The target was the bacterial zinc-dependent sulfurtransferase SufU.

Target sequence: MIDETFYEYLISRYKNLRNKGKIENADIVYEEGNPSCGDMIKIYVKLSEDKNVIEDVKFEGKGCTISQVSADILADMVKGKKIEEAKKLDKKEFISELGIELSPIRIKCALLAYKVFKMGAYGIKIDDEKI

Starting nanobody, numbered sequentially along its chain: QVQLQESGGGLVQPGGSLRLSCAASGDVPSFNIEGWYRQSPGKQRELVATITKRGLAYHVYSVKGRFTISRENAKNAWYLQMNSLKPEDTGVYYCHAFYSFNNFSWGQGTQVTVSS

In silico complex, binder last:
Amino acid sequence: MIDETFYEYLISRYKNLRNKGKIENADIVYEEGNPSCGDMIKIYVKLSEDKNVIEDVKFEGKGCTISQVSADILADMVKGKKIEEAKKLDKKEFISELGIELSPIRIKCALLAYKVFKMGAYGIKIDDEKI
Amino acid sequence: QVQLQESGGGLVQPGGSLRLSCAASGDVPSFNIEGWYRQSPGKQRELVATITKRGLAYHVYSVKGRFTISRENAKNAWYLQMNSLKPEDTGVYYCHAFYSFNNFSWGQGTQVTVSS
């Protein structure tokens, strides 16, 4: 059962998504869905002129509050980083930055943006089980 | 048991600054998310800012650029620096922390009043 204060936090973050939108002429654009809950996340990444640093990250999506808030947090985490460092973002590190304990089912929703970012940045498909 | 205590509230003129502090005492766990909420007269309590244990800060749009959350791990304390205060920032400010599944703590609240 999700405690009431955790719900307050999620709703507040959802009402204040800072990175929702798209980027014209983004260097990386990738989209993926989560068949388990019907969520969809599309991520746009703009790199610096030398392609080394992430200048901006935006996302579009539909689905549950957890997946969209997690996408917003991911964007904040990787913005300003070197792309090669951001590609190595560890799953445990991302979950830790969410700061929220989630049931196994909800963790898949929370990891959708992480999956999309990794697949887009690496240019390969990553199986949910390998994450 | 952990107990959270706010300090630093008060009366201030528009454009002024305050610094809120939250101190945790007792059997203090490792918090996952520390935060500040506020409740304005006649409104529901709303999130103001959070910070994760790795230092990732988040501020709601209405306070971004004016308020800054920070933490001091060695003291089990976190802070809200509030600059450029406006009358609409008036309310009771509560510190809050999550530290495990279904485990959280609230402070008692501290009044912030910005007179117009």
């Amino acid at each position: 059962m999700i405690d009431e204060t955790f719900y307050e936090y999620l709703i507040s973050r959802y009402k204040n998504l800072r990175n929702k939108g798209k980027i014209e002429n983004a260097d990386i654009v990738y989209e993926e869905g989560n068949p388990s809950c019907g969520d969809m996340i599309k991520i746009y990444v703009k790199l610096s002129e030398d392609k080394n640093v992430i200048e901006d990250v935006k996302f579009e999506g539909k689905g549950c509050t957890i997946s969209q808030v997690s996408a917003d947090i991911l964007a904040d985490m990787v913005k300003g980083k070197k792309i090669e460092e951001a590609k190595k973002l560890d799953k445990k590190e991302f979950i830790s930055e969410l700061g929220i304990e989630l049931s196994p089912i909800r963790i898949k929703c929370a990891l959708l943006a992480y999956k999309v970012f990794k697949m887009g940045a690496y240019g390969i498909k990553i199986d949910d089980e390998k994450i | 048991q952990v107990q959270l205590q706010e300090s630093g509230g008060g009366l201030v003129q528009p454009g002024g600054s305050l610094r809120l502090s939250c101190a945790a005492s007792g059997d203090v766990p490792s918090f996952n998310i520390e935060g500040w909420y506020r409740q304005s007269p006649g409104k529901q309590r709303e999130l103001v800012a959070t910070i994760t244990k790795r230092g990732l800060a988040y501020h709601v749009y209405s306070v971004k650029g004016r308020f800054t959350i920070s933490r001091e791990n060695a003291k089990n304390a976190w802070y809200l620096q509030m600059n450029s205060l406006k009358p609409e920032d008036t309310g009771v400010y509560y510190c809050h922390a999550f530290y495990s599944f279904n485990n959280f703590s609230w402070g008692q609240g501290t009044q912030v009043t910005v007179s117009s």

All structures and outcomes were computed, with binding judged by a score for the predicted interface rather than by experiment.

The first step mutated asparagine 102 to glutamate in the binder's CDR3 and left the score essentially unchanged. Asn102 had only grazed target Met1 and Asp3, and the glutamate found no lasting partner, although binder Phe101 gained contact with target Phe6. The position appeared to contribute little in this pose, and the starting design remained the incumbent.

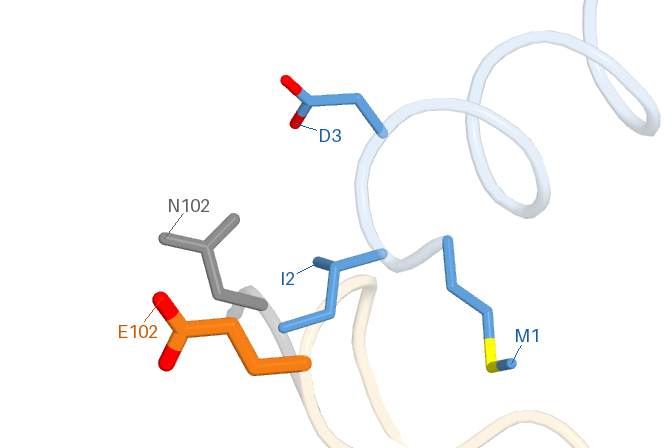
Asparagine 102 to glutamate, with the old side chain in gray, the new one in orange, and target Met1, Ile2 and Asp3 in blue. These views use one predicted model apiece and draw its polar contacts as dashes; the text goes by what most predictions agree on, which may be fewer bonds.

Step 2 combined threonine 50 to glutamine in CDR2 with phenylalanine 101 to methionine in CDR3, and was far inferior by the score. Thr50 had rested against target Tyr9 and Phe101 against target Glu101, but the variant could not be placed reliably and was dropped. A longer side chain may have crowded Tyr9, although neither mutation was tested alone.

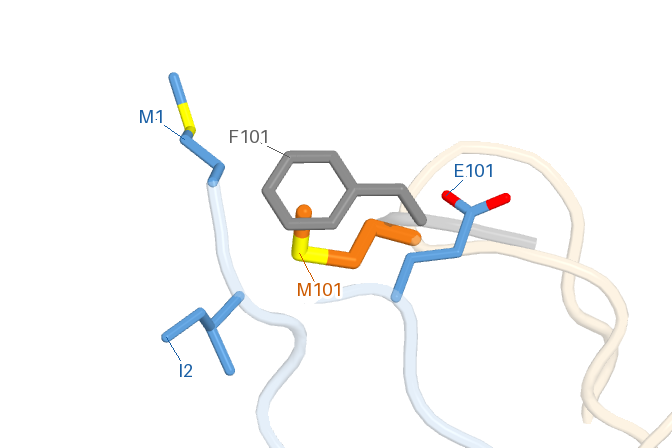
Phenylalanine 101 to methionine, shown with target Met1, Ile2 and Glu101.

In step 3, isoleucine 33 to methionine in CDR1 proved far superior by the score and gave a new incumbent. Methionine lay against target Tyr9 and Gly99, just as isoleucine had, while binder Phe98 lost contact with target Phe6. The contacts alone did not explain the gain. Plausibly, a flexible, unbranched hydrophobic chain fitted between the aromatic ring and the glycine backbone better than a branched one.

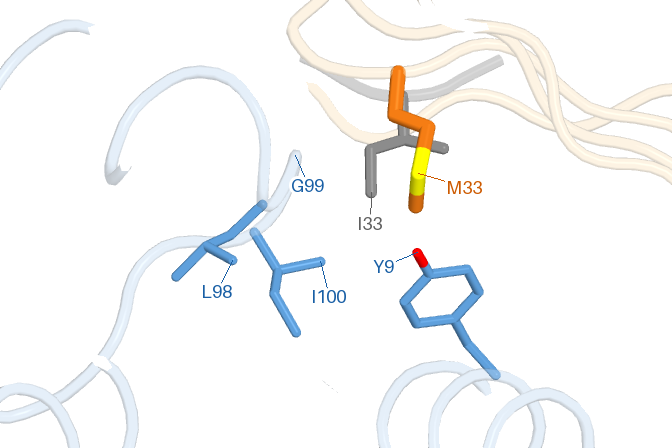
Isoleucine 33 to methionine, beside target Tyr9, Leu98, Gly99 and Ile100.

Step 4 changed phenylalanine 98 to leucine and phenylalanine 101 to tyrosine, both in CDR3; the pair was inferior by the score and was not kept. Phe98 had packed against target Thr5 and Ile100, whereas leucine only brushed Gly99. The backbone hydrogen bond from position 101 to target Glu101 dwindled to a faint contact, and binder His96 and Phe104 parted from target Thr5 and Asp3, respectively. These losses suggested a general loosening of the loop.

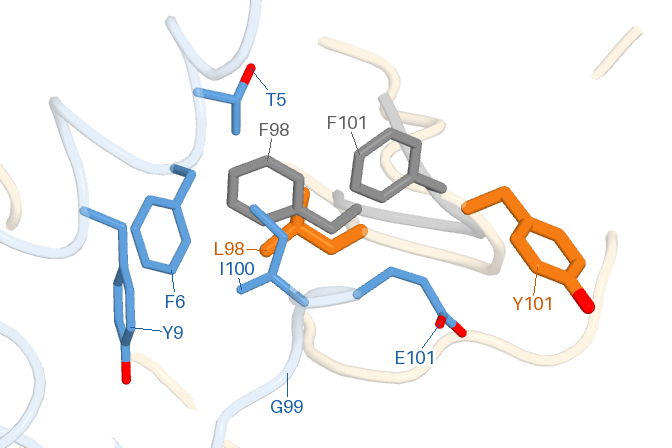
Phenylalanine 98 to leucine and phenylalanine 101 to tyrosine, with target Thr5, Gly99, Ile100 and Glu101.

Asparagine 32 to arginine in CDR1, step 5, was far inferior to the incumbent by the score. Asn32 had sat against target Gly99, while arginine merely skimmed Ser96, Gly99, Ile100 and Glu101. Binder Leu56 gained contact with target Met77, but binder Tyr37 lost target Glu8 and binder Phe98 lost target Thr5. The arginine formed no salt bridge with the nearby glutamate and was probably too long for this close approach.

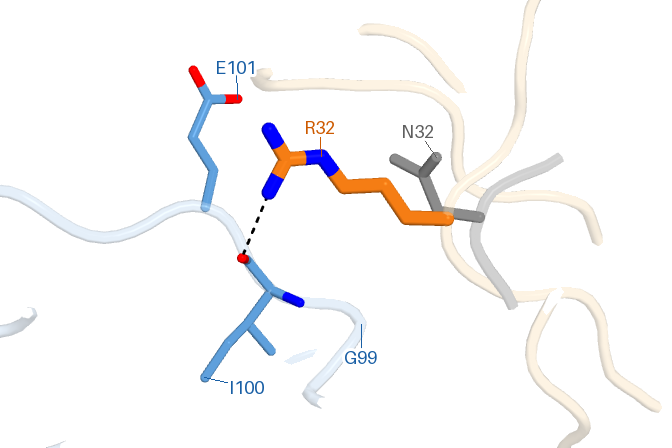
Asparagine 32 to arginine, next to target Gly99, Ile100 and Glu101.

Step 6 introduced threonine 52 to tyrosine in CDR2 and asparagine 102 to phenylalanine in CDR3. By the score it was far inferior, and it was discarded. Thr52 had both packed against and hydrogen-bonded to target Glu97, while Asn102 had scarcely reached target Asp3. No dependable pose emerged, so the idea that a bulky ring disrupted the fit at Glu97 remained an inference.

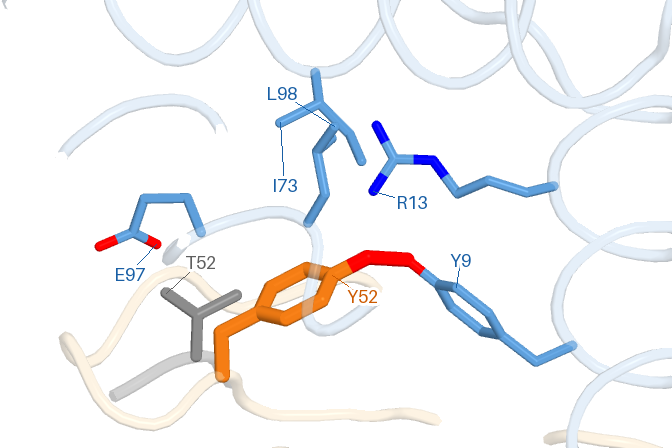
Threonine 52 to tyrosine, among target Tyr9, Arg13, Ile73, Glu97 and Leu98.

Step 7, tyrosine 58 to aspartate in CDR2 with phenylalanine 101 to arginine in CDR3, was far inferior by the score. Tyr58 had lain against target Arg13 and Arg18 and hydrogen-bonded to the Asn16 backbone, and the Phe101 backbone had bonded to target Glu101. Both new charges complemented nearby target residues, yet the variant had no trustworthy placement. Opposite charge was apparently no substitute for one or both rings.

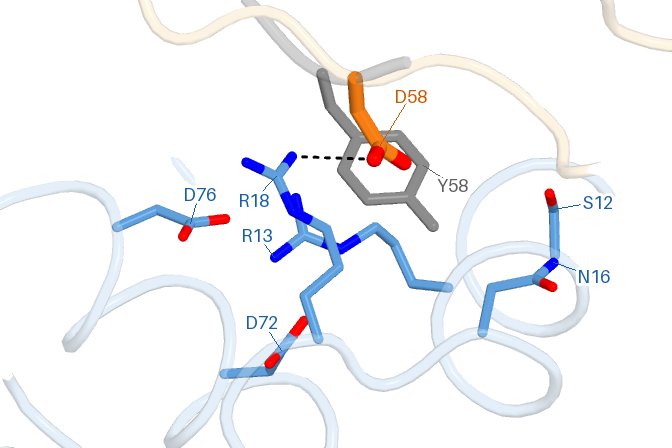
Tyrosine 58 to aspartate, with target Arg13, Asn16, Arg18, Asp72 and Asp76.

Step 8 paired asparagine 32 to arginine with threonine 52 to serine, and the score rated it far inferior. Serine kept the hydrogen bond to target Glu97 but, lacking threonine's methyl group, lost the packing. Arg32 held no stable contact, binder Phe98 shifted from target Thr5 to Gly99, and binder Leu56 gained target Met77. Because Arg32 alone had already caused a large drop, the cost of the serine could not be judged.

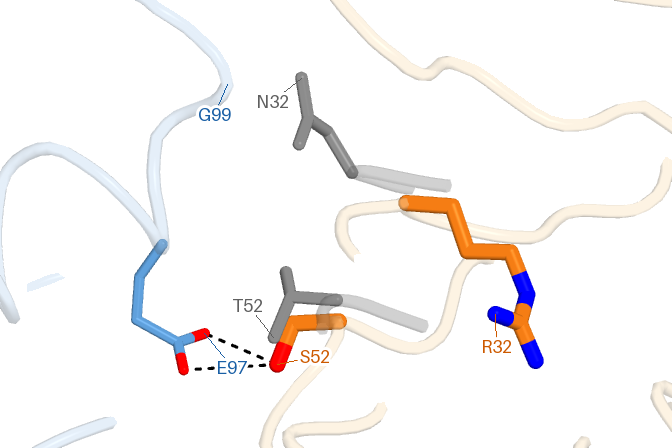
Threonine 52 to serine and asparagine 32 to arginine, with target Glu97 and Gly99.

In step 9, leucine 56 to alanine in CDR2 was far inferior by the score, and the incumbent stood. Leu56 had leaned on Asp76 in a target helix, whereas alanine made only marginal contact with Glu97. The backbone hydrogen bond from binder framework Tyr61 to target Asn16 also vanished. This single mutation suggested that leucine's bulk helped seat CDR2 and the adjoining framework.

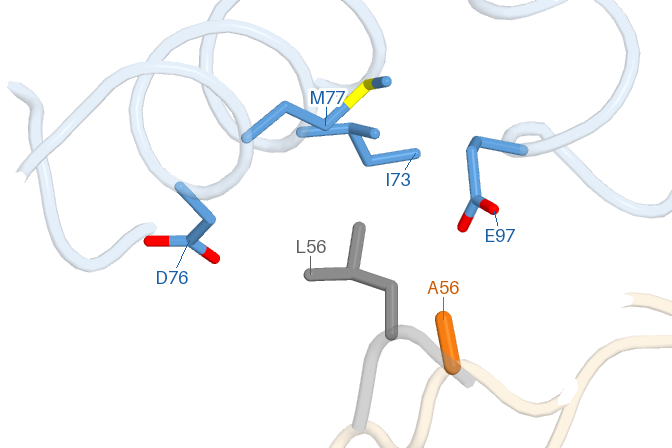
Leucine 56 to alanine, facing target Ile73, Asp76, Met77 and Glu97.

Tyrosine 58 to glutamine and, in CDR3, serine 100 to lysine made up step 10, which was far inferior by the score. Ser100 had hardly touched target Glu101, while Tyr58 had engaged target Arg13, Asn16 and Arg18. Loss of the ring therefore seemed the likelier cause, but the new pose was too uncertain to interpret and the lysine could not be excluded.

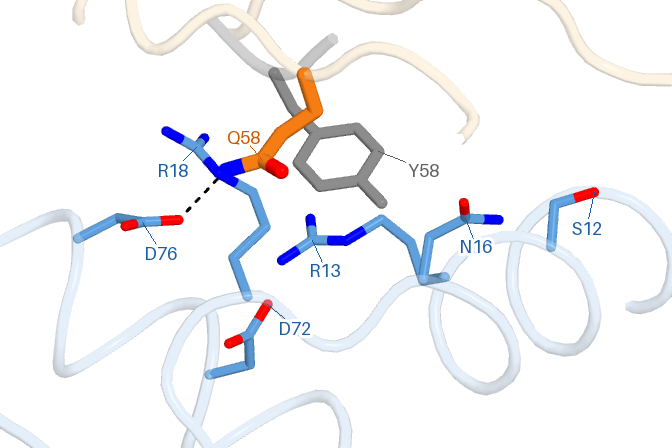
Tyrosine 58 to glutamine, near target Ser12, Arg13, Asn16 and Arg18.

Step 11 mutated serine 100 to arginine and phenylalanine 101 to isoleucine, yielding a design far inferior by the score. Arg100 found no steady partner, despite the serine's earlier proximity to target Glu101. Ile101 packed against that glutamate without the former backbone hydrogen bond. Binder Phe104 moved from target Asp3 to Thr5, which binder Phe98 no longer reached, consistent with an unfavorable rearrangement of CDR3.

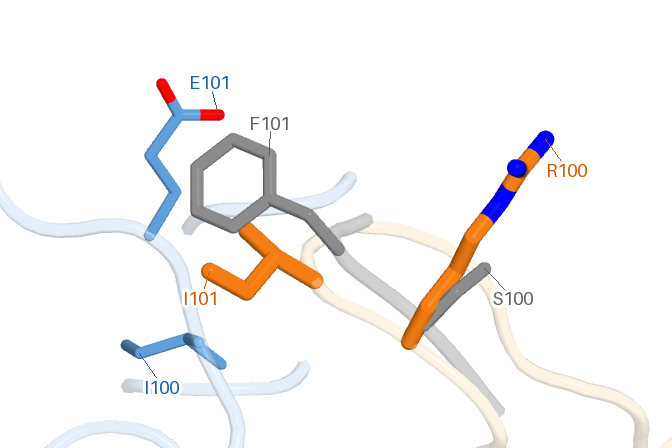
Phenylalanine 101 to isoleucine and serine 100 to arginine near target Ile100 and Glu101, with the old binder laid onto the new pose.

Step 12 joined tyrosine 58 to glutamine with histidine 59 to tryptophan in CDR2. The result was far inferior by the score. In the incumbent, Tyr58 had contacted target Arg13 and Arg18, and the His59 backbone had hydrogen-bonded to Arg18. The variant could not be positioned with confidence, as in step 10, which cast suspicion on the glutamine common to both.

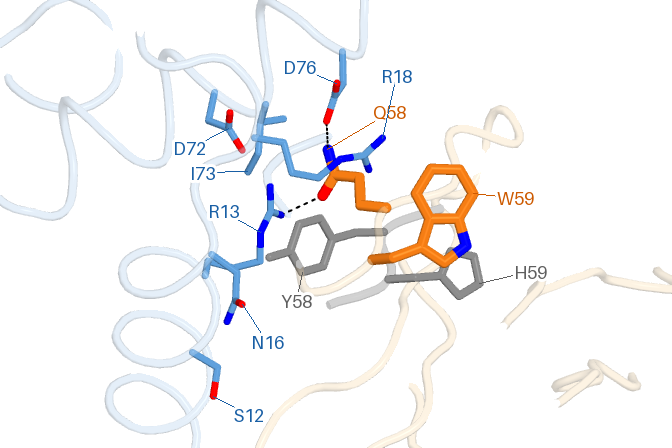
Tyrosine 58 to glutamine and histidine 59 to tryptophan, with target Arg13, Asn16, Arg18 and Asp76.

Step 13, tyrosine 58 to histidine with histidine 96 to leucine in CDR3, was about level with the incumbent by the score and was not adopted. His58 still packed against target Arg13 and Arg18 but lacked the bond to Asn16, and Leu96 retained little of histidine's contact with target Thr5. Binder Leu56 gained target Met77 and Glu97, and binder Phe98 met target Tyr9 as binder Thr50 left it. A flat ring at position 58 thus seemed to matter more than the hydrogen bond.

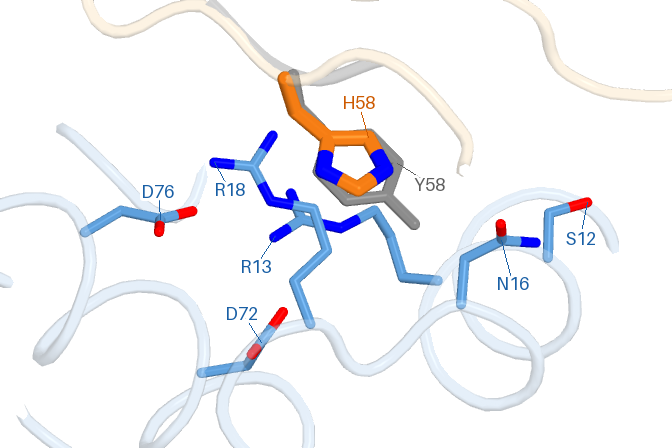
Tyrosine 58 to histidine, alongside target Ser12, Arg13, Asn16 and Arg18.

Step 14 changed serine 30 to proline in CDR1 and phenylalanine 104 to asparagine in CDR3. The design was superior by the score and became the incumbent. Neither residue at position 30 made a persistent target contact, while position 104 exchanged packing against target Asp3 for Thr5. A small amide may have suited this polar patch, or proline may have stiffened CDR1; the two effects were not separated.

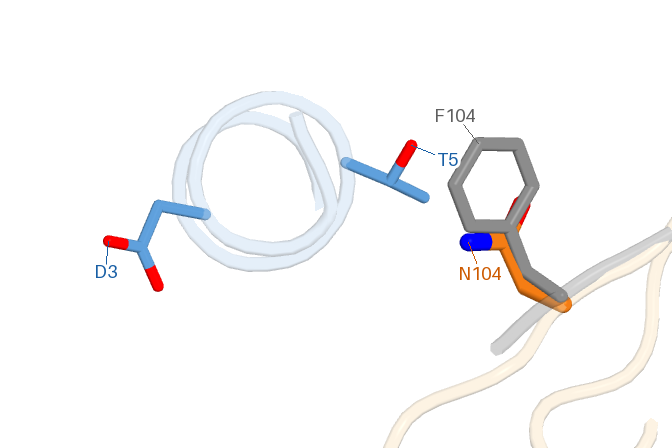
Phenylalanine 104 to asparagine, with target Asp3 and Thr5.

In step 15, asparagine 102 to isoleucine with asparagine 104 to serine was far inferior by the score and was set aside. In the new incumbent, Asn102 had packed against target Glu101 and hydrogen-bonded to its backbone. Isoleucine, whose side chain cannot form that bond, only grazed target Ile2. The shorter Ser104 scarcely reached target Thr5, and binder framework Leu47 lost target Arg13. One or both amides probably helped hold CDR3 in place.

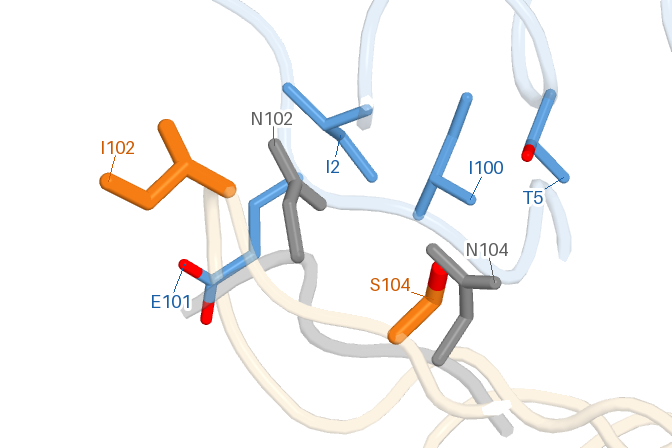
Asparagine 102 to isoleucine and asparagine 104 to serine, with target Ile2, Thr5, Ile100 and Glu101.

Step 16 made two CDR2 mutations, arginine 54 to glycine and tyrosine 58 to phenylalanine, and was superior by the score, so both were carried forward. Glycine gave up arginine's salt bridge to target Glu93 and its packing against Glu93 and Glu97, but kept the backbone hydrogen bond to Glu97. Phe58 stayed against target Arg13 and Arg18 without the bond to Asn16. The lost interactions appeared dispensable, although the contacts did not explain the improvement.

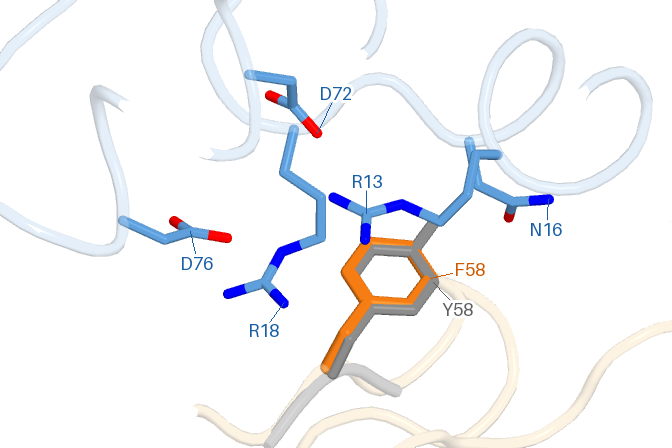
Tyrosine 58 to phenylalanine, among target Arg13, Asn16, Arg18, Asp72 and Asp76.

Histidine 59 to tryptophan, tested alone in step 17, was comparable by the score and left the incumbent in place. Tryptophan packed against target Arg18, and the backbone hydrogen bond to that residue passed from binder position 59 to Ala57. Binder Lys64 also no longer held its positive charge near Arg18. This tolerance, though seen in a later design, further implicated the glutamine in step 12.

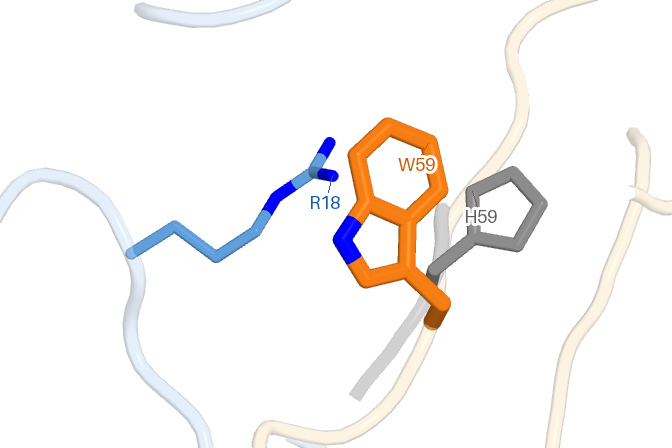
Histidine 59 to tryptophan, beside target Arg18.

Step 18 combined glycine 54 to serine with phenylalanine 98 to leucine and was inferior by the score. Serine still hydrogen-bonded to target Glu97. Phe98 had spanned target Thr5, Phe6, Tyr9 and Ile100, but leucine retained only Ile100, and binder Met33 lost target Gly99. As in step 4, leucine seemed too small to fill the ring's place, though it was never tested alone.

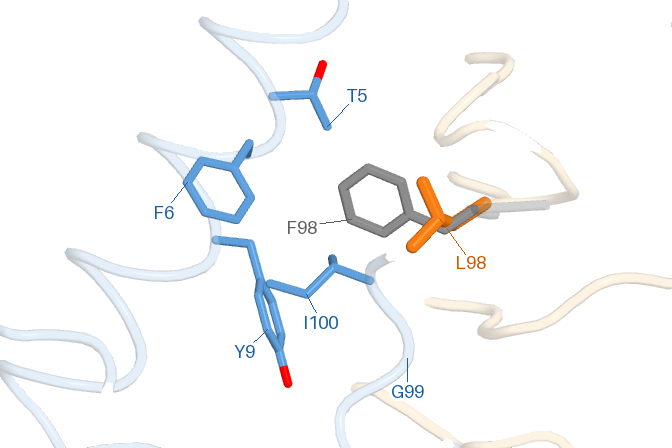
Phenylalanine 98 to leucine, with target Thr5, Phe6, Tyr9, Gly99 and Ile100.

The best design was the incumbent from step 16, which was far superior to the start by the score and had a confidently predicted interface. It carried serine 30 to proline, isoleucine 33 to methionine, arginine 54 to glycine, tyrosine 58 to phenylalanine and phenylalanine 104 to asparagine.

Final sequence: QVQLQESGGGLVQPGGSLRLSCAASGDVPPFNMEGWYRQSPGKQRELVATITKGGLAFHVYSVKGRFTISRENAKNAWYLQMNSLKPEDTGVYYCHAFYSFNNNSWGQGTQVTVSS

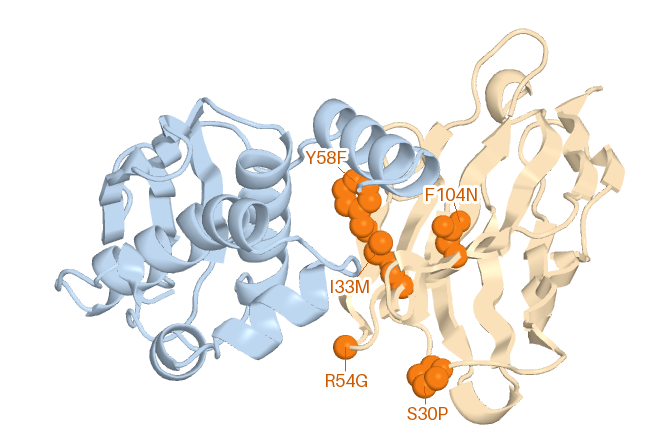
The whole final complex, with the target in pale blue, the binder in pale orange and the side chains that differ from the start as orange spheres.

Overall, the predictions favored a binder that covered target Tyr9, Gly99 and Ile100 with hydrophobic side chains: a flexible methionine at position 33, the only gain traced to a single mutation, and a phenylalanine at 98. In CDR2 they favored a flat ring at 58 against target Arg13 and Arg18, leucine's bulk at 56 against target Asp76 and Met77, and hydrogen bonds to target Glu97 from Thr52 and the backbone at 54. In CDR3, the preferred design offered neutral amides, with Asn102 bonding to the target Glu101 backbone and Asn104 to target Asp3 and Thr5. The unmutated framework completed the modelled interface, notably through a salt bridge from Arg45 to target Glu8 and packing by Tyr37, Leu47 and Trp106.

The predictions disfavored arginine at binder position 32 and alanine at 56. On the weaker evidence of paired mutations, they also disfavored removing the ring at 58 or 98, replacing Phe101, enlarging Thr50 or Thr52, and giving up both CDR3 asparagines. No newly introduced charge improved predicted binding, even near an opposite charge on the target, so close fit and well-placed hydrogen bonds appeared to be the better guides on this surface.